# A minibinder on the surface of MraZ

The starting design is a 64-residue minibinder that lays a short strand and two helices against the transcriptional regulator MraZ, from Pseudomonadota.

Target sequence: MAVPARHRELLSAAGVKELTITLHPDDALMIFPRPTWLKFRERLVALPFDSSPWKRMFLGNAMDVDIDNSSRVLIAPELRDAAGMARDVKLIGVGSHLELWDARRHAEHSARTKASTMPDSIKAFVF

Starting design: SNYDEDYVYDLGPFLSLIQLRAIKEDVEEEIGDSPEGKEIIAFLEENMKKAAAAAEEVRKKYFQ

A model of the two together, with the target as the first chain:
Amino acid sequence: MAVPARHRELLSAAGVKELTITLHPDDALMIFPRPTWLKFRERLVALPFDSSPWKRMFLGNAMDVDIDNSSRVLIAPELRDAAGMARDVKLIGVGSHLELWDARRHAEHSARTKASTMPDSIKAFVF
Amino acid sequence: SNYDEDYVYDLGPFLSLIQLRAIKEDVEEEIGDSPEGKEIIAFLEENMKKAAAAAEEVRKKYFQ
């Protein structure tokens, strides 16, 4: 049993060197490890209703980004502008990806979400 | 410019945590009942703790 070799392989697979960044409908950045992005893309394509505008937004705005030895990610100017990012940001983990929000827009979004009622079944499927 | 510090974020620990969790879920599904699976899960959980601690340091420094 080659447990140490398998451990190295698992840690290598967990070392995220390839990302995809795209836009959330509410103008935040969604940041995925590439394998997780591919799973999300498959679920998106499998949606049972006409979601062409949503598919175009997620797929058309997707940028593949490599992070080599630094584990740091530069947010390109186009993405900053699209997300309305100023200096203060909020970073959120949401299961399969990260969301990076302009802090003020996040506060406004949170206030709107609290003011609206979402079905419990939808709340159980976190993005 | 060579370097735009305002928009460079140390996301590595957060991304590693996401990927470690995904790997752990796969192991749990495939071989989680076996002694080998339990050993691998414990190994992944230890590394998730390391990633989470690193992520918390980054969050305190840059995202609060």
């Amino acid at each position: 049993m080659a447990v140490p070799a398998r451990h190295r392989e698992l840690l290598s697979a967990a070392g995220v060197k390839e990302l995809t960044i795209t836009l959330h409908p509410d103008d935040a950045l969604m940041i995925f490890p590439r394998p997780t992005w591919l799973k999300f893309r498959e679920r998106l394509v499998a949606l049972p209703f006409d979601s062409s505008p949503w598919k175009r937004m997620f797929l058309g705005n997707a940028m593949d980004v490599d992070i080599d030895n630094s584990s740091r990610v530069l947010i390109a100017p186009e993405l900053r502008d699209a997300a309305g990012m100023a200096r203060d940001v909020k970073l959120i983990g949401v299961g399969s990806h990260l969301e990076l929000w302009d802090a003020r827009r996040h506060a406004e979004h949170s206030a709107r979400t609290k003011a609206s009622t979402m079905p419990d079944s939808i709340k159980a499927f976190v993005f | 410019s060579n370097y735009d510090e305002d928009y460079v974020y140390d996301l590595g620990p957060f991304l590693s945590l996401i990927q470690l969790r995904a790997i752990k879920e796969d192991v749990e599904e495939e071989i989680g009942d076996s002694p080998e699976g339990k050993e691998i899960i414990a190994f992944l959980e230890e590394n998730m703790k390391k990633a989470a601690a690193a992520a918390e340091e980054v969050r305190k420094k840059y995202f609060q």

The binder's strand region pairs its backbone with target S71, V73 and I75, while acidic residues just before it reach target R80 and R87. The first helix covers a hydrophobic patch around target P33 and L98, and the second leans on target R6, H7 and L11.

All structures and binding effects here are computed, not measured. Each step mutates the best design so far and is compared with it.

## The strand

What happens to binding with Y9V? It likely goes down. The tyrosine in the binder's strand packs against target I75, M85, V89 and L100. Valine keeps the backbone hydrogen bond to target V73 but seems too short to reach that pocket, and the salt bridges to target R80 and R87 also disappear.

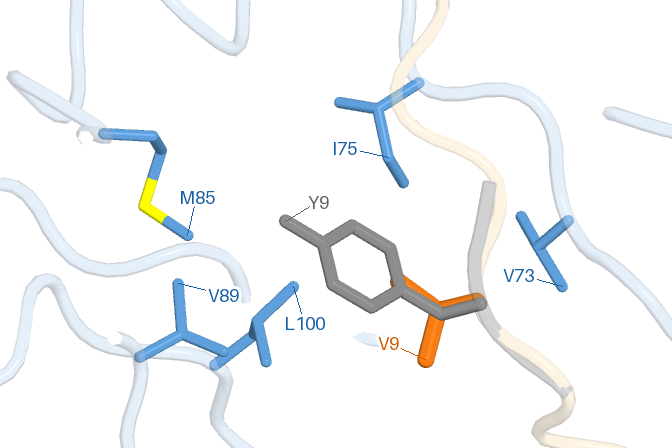
Y9V beside target V73, I75, M85, V89 and L100, with the old side chain gray, the new one orange and the target blue. Throughout, dashed lines are the polar contacts of just the one model drawn; the text goes by what most predictions agree on, which may be fewer bonds.

Is the D10S variant predicted to be the better binder? Yes, and it becomes the best design so far. Aspartate and serine alike only graze target S71 and R72, so the contacts at this strand position do not explain the gain.

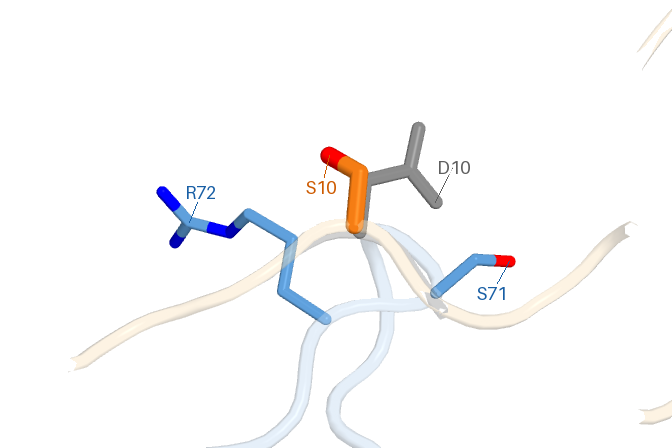
D10S with target S71 and R72.

With Y9V on this new background, is binding tightened or loosened? Greatly loosened, by the model's account. Valine again keeps the backbone bond and gives up the pocket, and binder E39 loses its hydrogen bond to target H7.

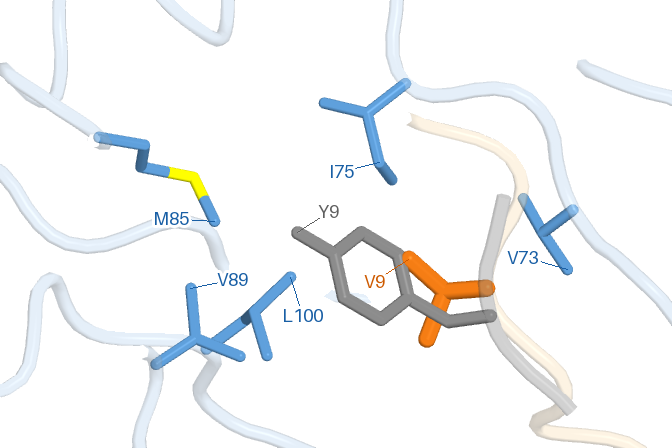
Y9V with target V73, I75, M85, V89 and L100.

## The helices and the N-terminal loop

Is a variant with D6E and F14I expected to keep, gain or lose binding? It is likely to lose. The loop glutamate still pairs with target R87, and the isoleucine in the first helix still touches target L91 and L98. Binder R59 loses its bond to the target L91 backbone, but neither mutation can be singled out.

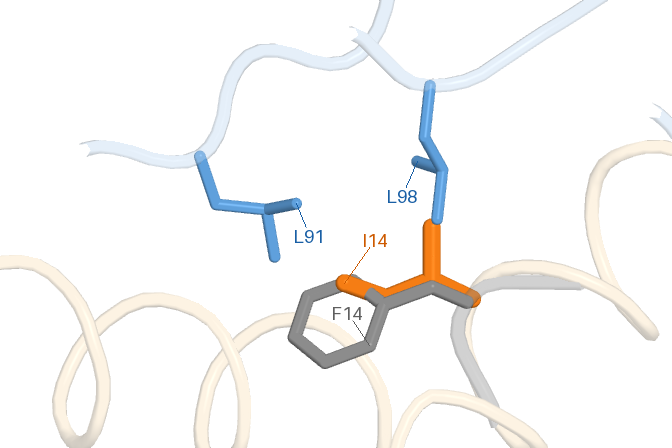
F14I with target L91 and L98.

If Y9I and R21G were made, would binding suffer? Yes, badly, the model predicts. Isoleucine reaches only L100 in the target's pocket. Glycine removes arginine's hydrogen bond to the target G95 backbone and may also loosen the first helix.

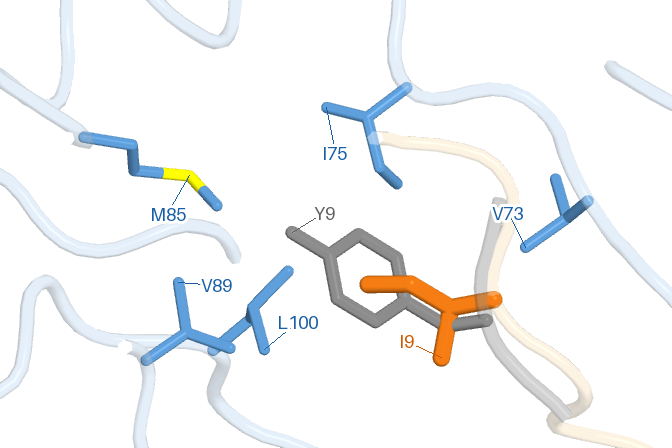
Y9I with target V73, I75, M85, V89 and L100.

What verdict describes the predicted effect of F43Y with R59A on binding? Decline, and a steep one. In the second helix, phenylalanine touches target H7, L10 and L11, whereas the more polar tyrosine keeps only L11. Alanine cannot make arginine's bond to the target L91 backbone, so either loss could matter.

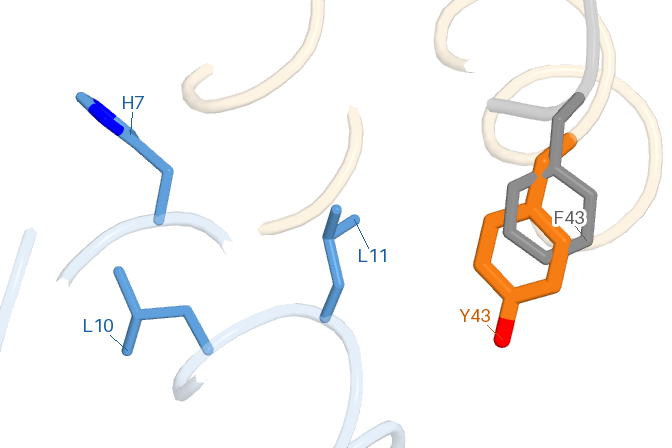
F43Y with target H7, L10 and L11.

What does V27P do to binding? It likely falls sharply, and the model cannot place the binder reliably. This valine has no lasting contact with MraZ, but it lies in the first helix, which proline probably disrupts because it lacks a backbone amide hydrogen.

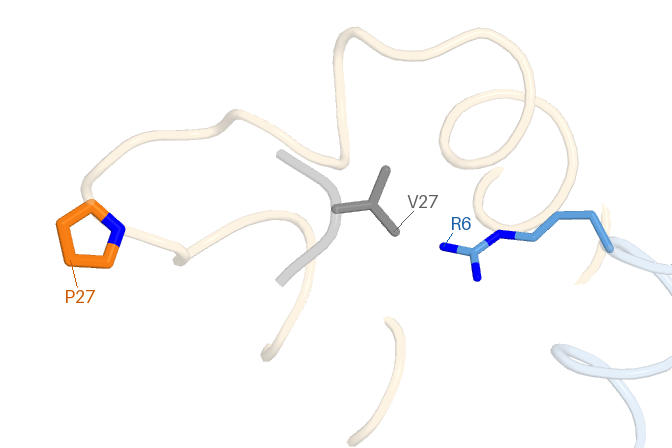
V27P, laid onto the earlier design's pose, with target R6.

Does Y7T make a better binder? No, it is predicted to be worse. Like tyrosine, threonine in this loop bonds to the target I75 backbone and touches target R80. The ring may cover the arginine better, though the contacts leave that open.

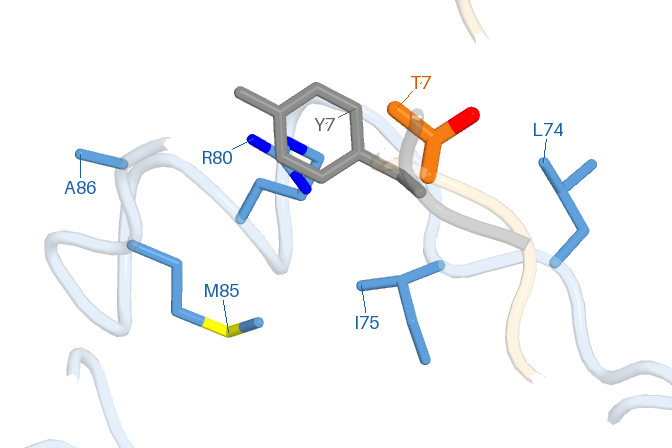
Y7T with target L74, I75, R80, M85 and A86.

Do Y9Q and L15M together tighten or loosen binding? Seemingly neither in the model, so they are not kept. Glutamine leaves the pocket for target R72, and binder D6 replaces Y7 in bonding to target I75, suggesting that the strand slides. Methionine in the first helix trades target V16 for I31. Either change might offset the vacated pocket.

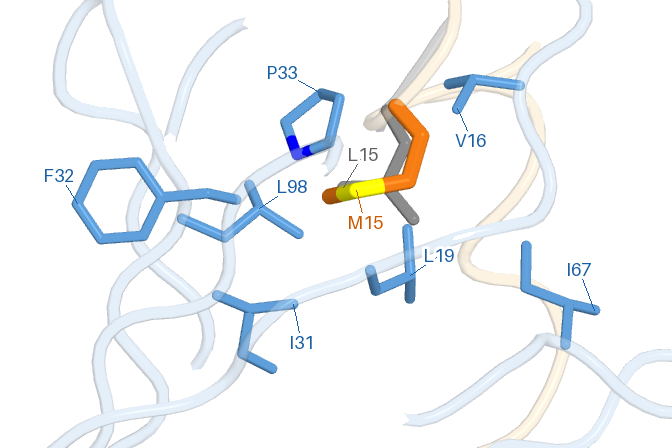
L15M with target V16, L19, I31, P33 and L98.

Should we expect I18Y with F43L to keep, gain or lose binding? The prediction is a heavy loss, with no trustworthy placement. Binder I18 normally nestles against target P33, S96, H97 and L98, where tyrosine may be too bulky. Leucine also removes the ring that meets target H7, L10 and L11, so the blame cannot be divided.

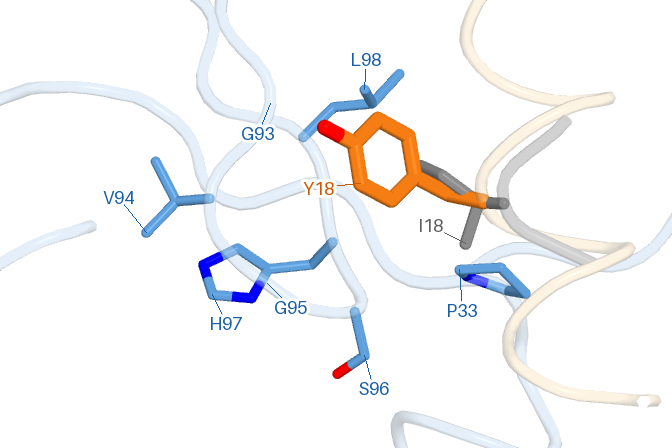
I18Y with target P33, S96, H97 and L98.

## The hydrophobic center and its rim

Would binding suffer with binder L11Q? Yes, severely in the model, which finds no dependable arrangement. This leucine, just past the strand, sits among target I31, V73, L91 and L98. A polar amide would probably find no hydrogen-bond partners among those side chains.

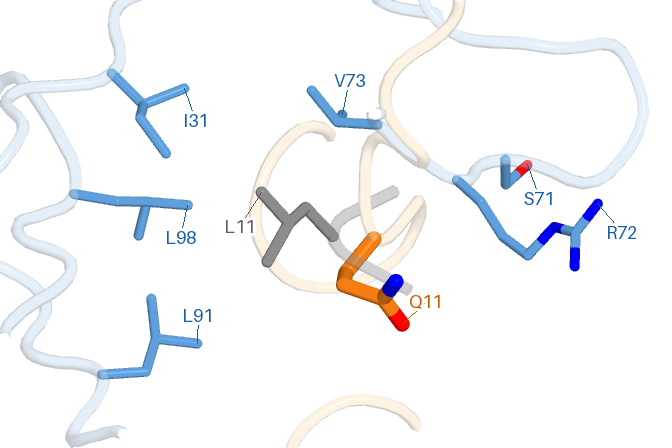
Binder L11Q, laid onto the earlier design's pose, with target I31, V73, L91 and L98.

What is the predicted effect of S16H with Q19M on binding? Improvement, and both first-helix mutations join D10S in the best design so far. Histidine keeps serine's hydrogen bond to the target A14 backbone and adds packing there. Methionine extends glutamine's contacts with target A14 and V16 to P33 and P35. Fuller coverage of this nonpolar rim plausibly helps, though neither mutation is tried alone.

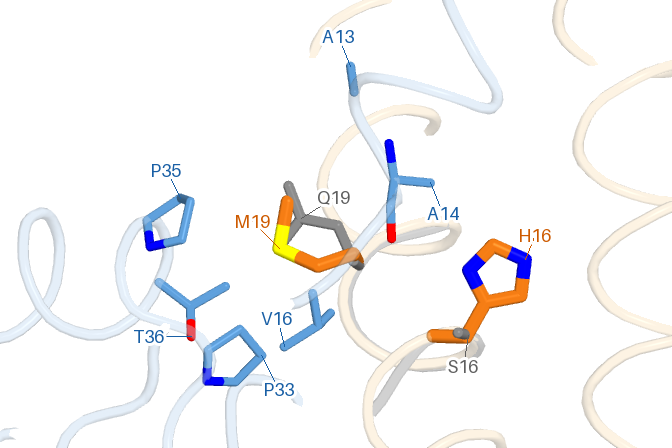
S16H and Q19M with target A14, V16, P33 and P35.

What happens to binding with Y9V and D26E? It likely drops. Glutamate in the first helix preserves the salt bridge to target K39, while valine again vacates the pocket. The earlier steps with Y9V alone make it the likelier cause.

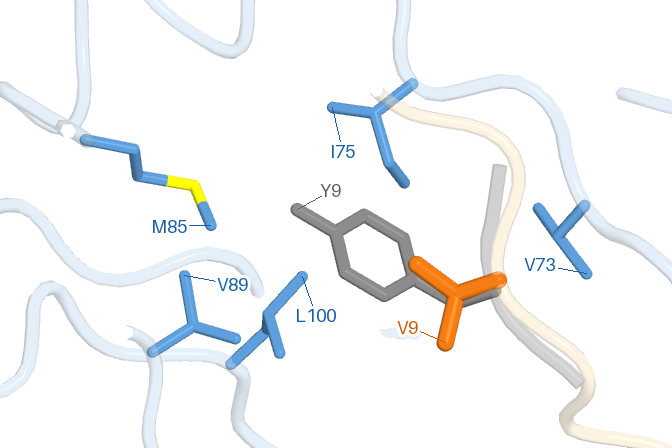
Y9V with target V73, I75, M85, V89 and L100.

Is the variant with D4E and A22N predicted to bind better? No, worse. Asparagine in the first helix gains a hydrogen bond to target T36, but the longer acid in the loop loses the salt bridge to target R80. A new hydrogen bond is no guarantee of a better score for the interface as a whole.

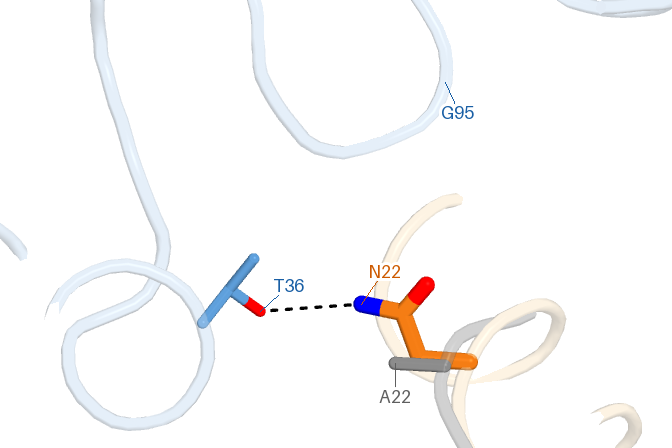
A22N with target T36 and G95.

Does binder L11Q, on the current background, tighten or loosen binding? It loosens it greatly, by the look of the model, which again cannot settle on a placement. The added rim contacts apparently cannot replace leucine's packing against target V73, L91 and L98.

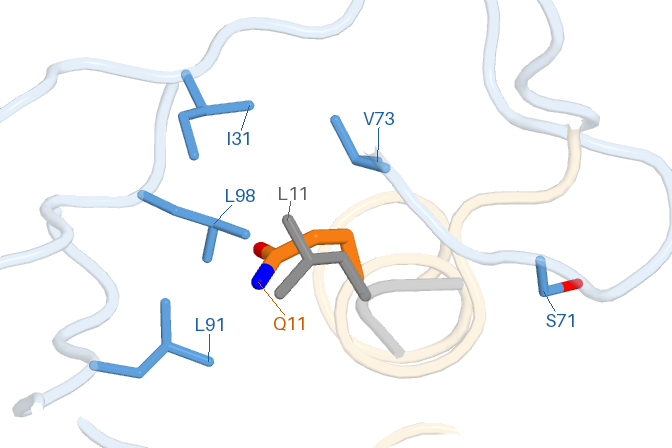
Binder L11Q, laid onto the earlier design's pose, with target V73, L91 and L98.

## The flanks of the interface

Are Y9H and E39L together expected to keep, gain or lose binding? A loss is likely. Histidine, like glutamine earlier, leaves the pocket for target R72, and the strand appears to slide. Leucine in the second helix also forfeits glutamate's hydrogen bond to target H7.

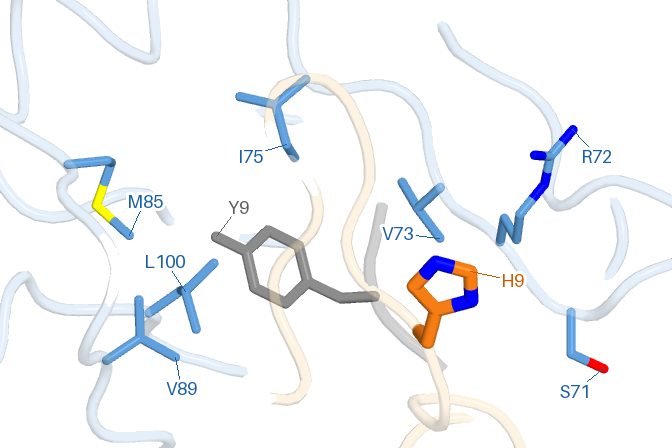
Y9H with target R72, V73, I75, M85, V89 and L100.

If F43L and L44E were made, would binding suffer? Yes, it is predicted to. The smaller leucine loses touch with target H7, L10 and L11, and glutamate puts a charge where a leucine brushed target L10. The first helix also loses packing on target A13 and A14, hinting that the two helices seat together.

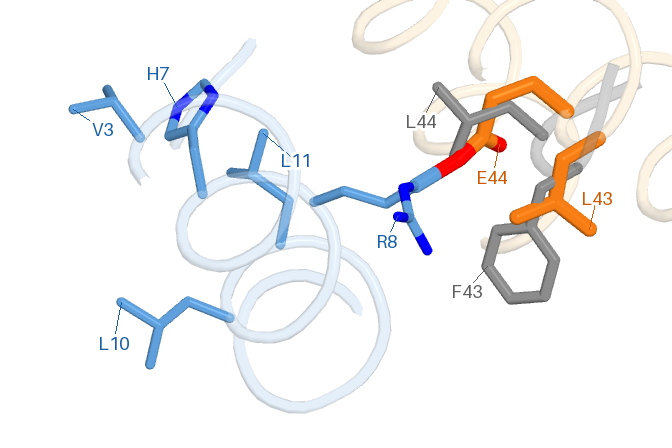
F43L and L44E with target H7, L10 and L11.

What word sums up the predicted effect of Y7E with L17W on binding? Decline, and a large one. Glutamate keeps the backbone bond to target I75 but stops packing on target R80, despite their opposite charges. Tryptophan in the first helix gains contact with target F127, yet binder M19 loses target P33. Their separate effects remain unknown.

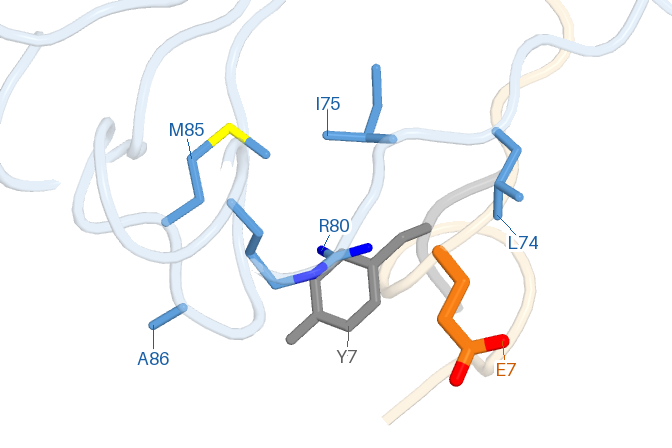
Y7E with target L74, I75, R80, M85 and A86.

## What MraZ asks of a binder

The best design overall carries D10S, S16H and Q19M. It is predicted to bind far better than the start, with a confidently modelled interface.

Final design: SNYDEDYVYSLGPFLHLIMLRAIKEDVEEEIGDSPEGKEIIAFLEENMKKAAAAAEEVRKKYFQ

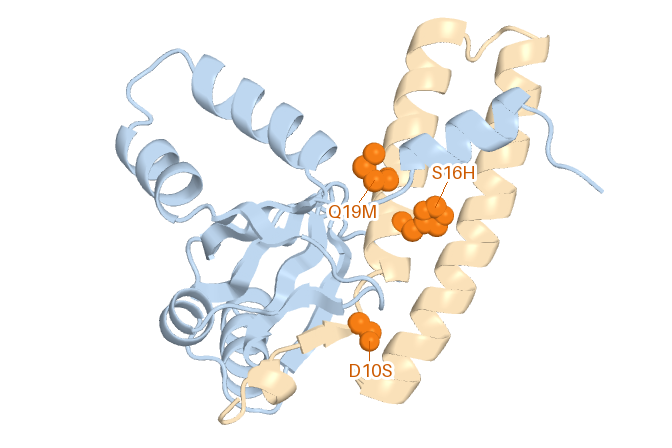
The final complex, with the target pale blue, the binder pale orange and side chains that differ from the start as orange spheres.

The predictions favor a strand paired with the target's backbone and anchored by hydrophobic side chains. Binder L11 belongs against target V73, L91 and L98, and binder Y9 fills the pocket of target I75, M85, V89 and L100. Only glutamine, accompanied by L15M, replaces that tyrosine without a predicted loss. Tyrosine is also preferred at binder position 7, and serine over aspartate at 10.

On the helices, they favor histidine and methionine together at binder positions 16 and 19, over the target's A14 to P35 rim. More tentatively, since these change only in pairs, they support keeping binder F14 and I18 on the hydrophobic center, F43 against target H7, L10 and L11, and D4 near target R80. They argue against a polar residue at binder position 11, short branched side chains at 9, and proline within the first helix.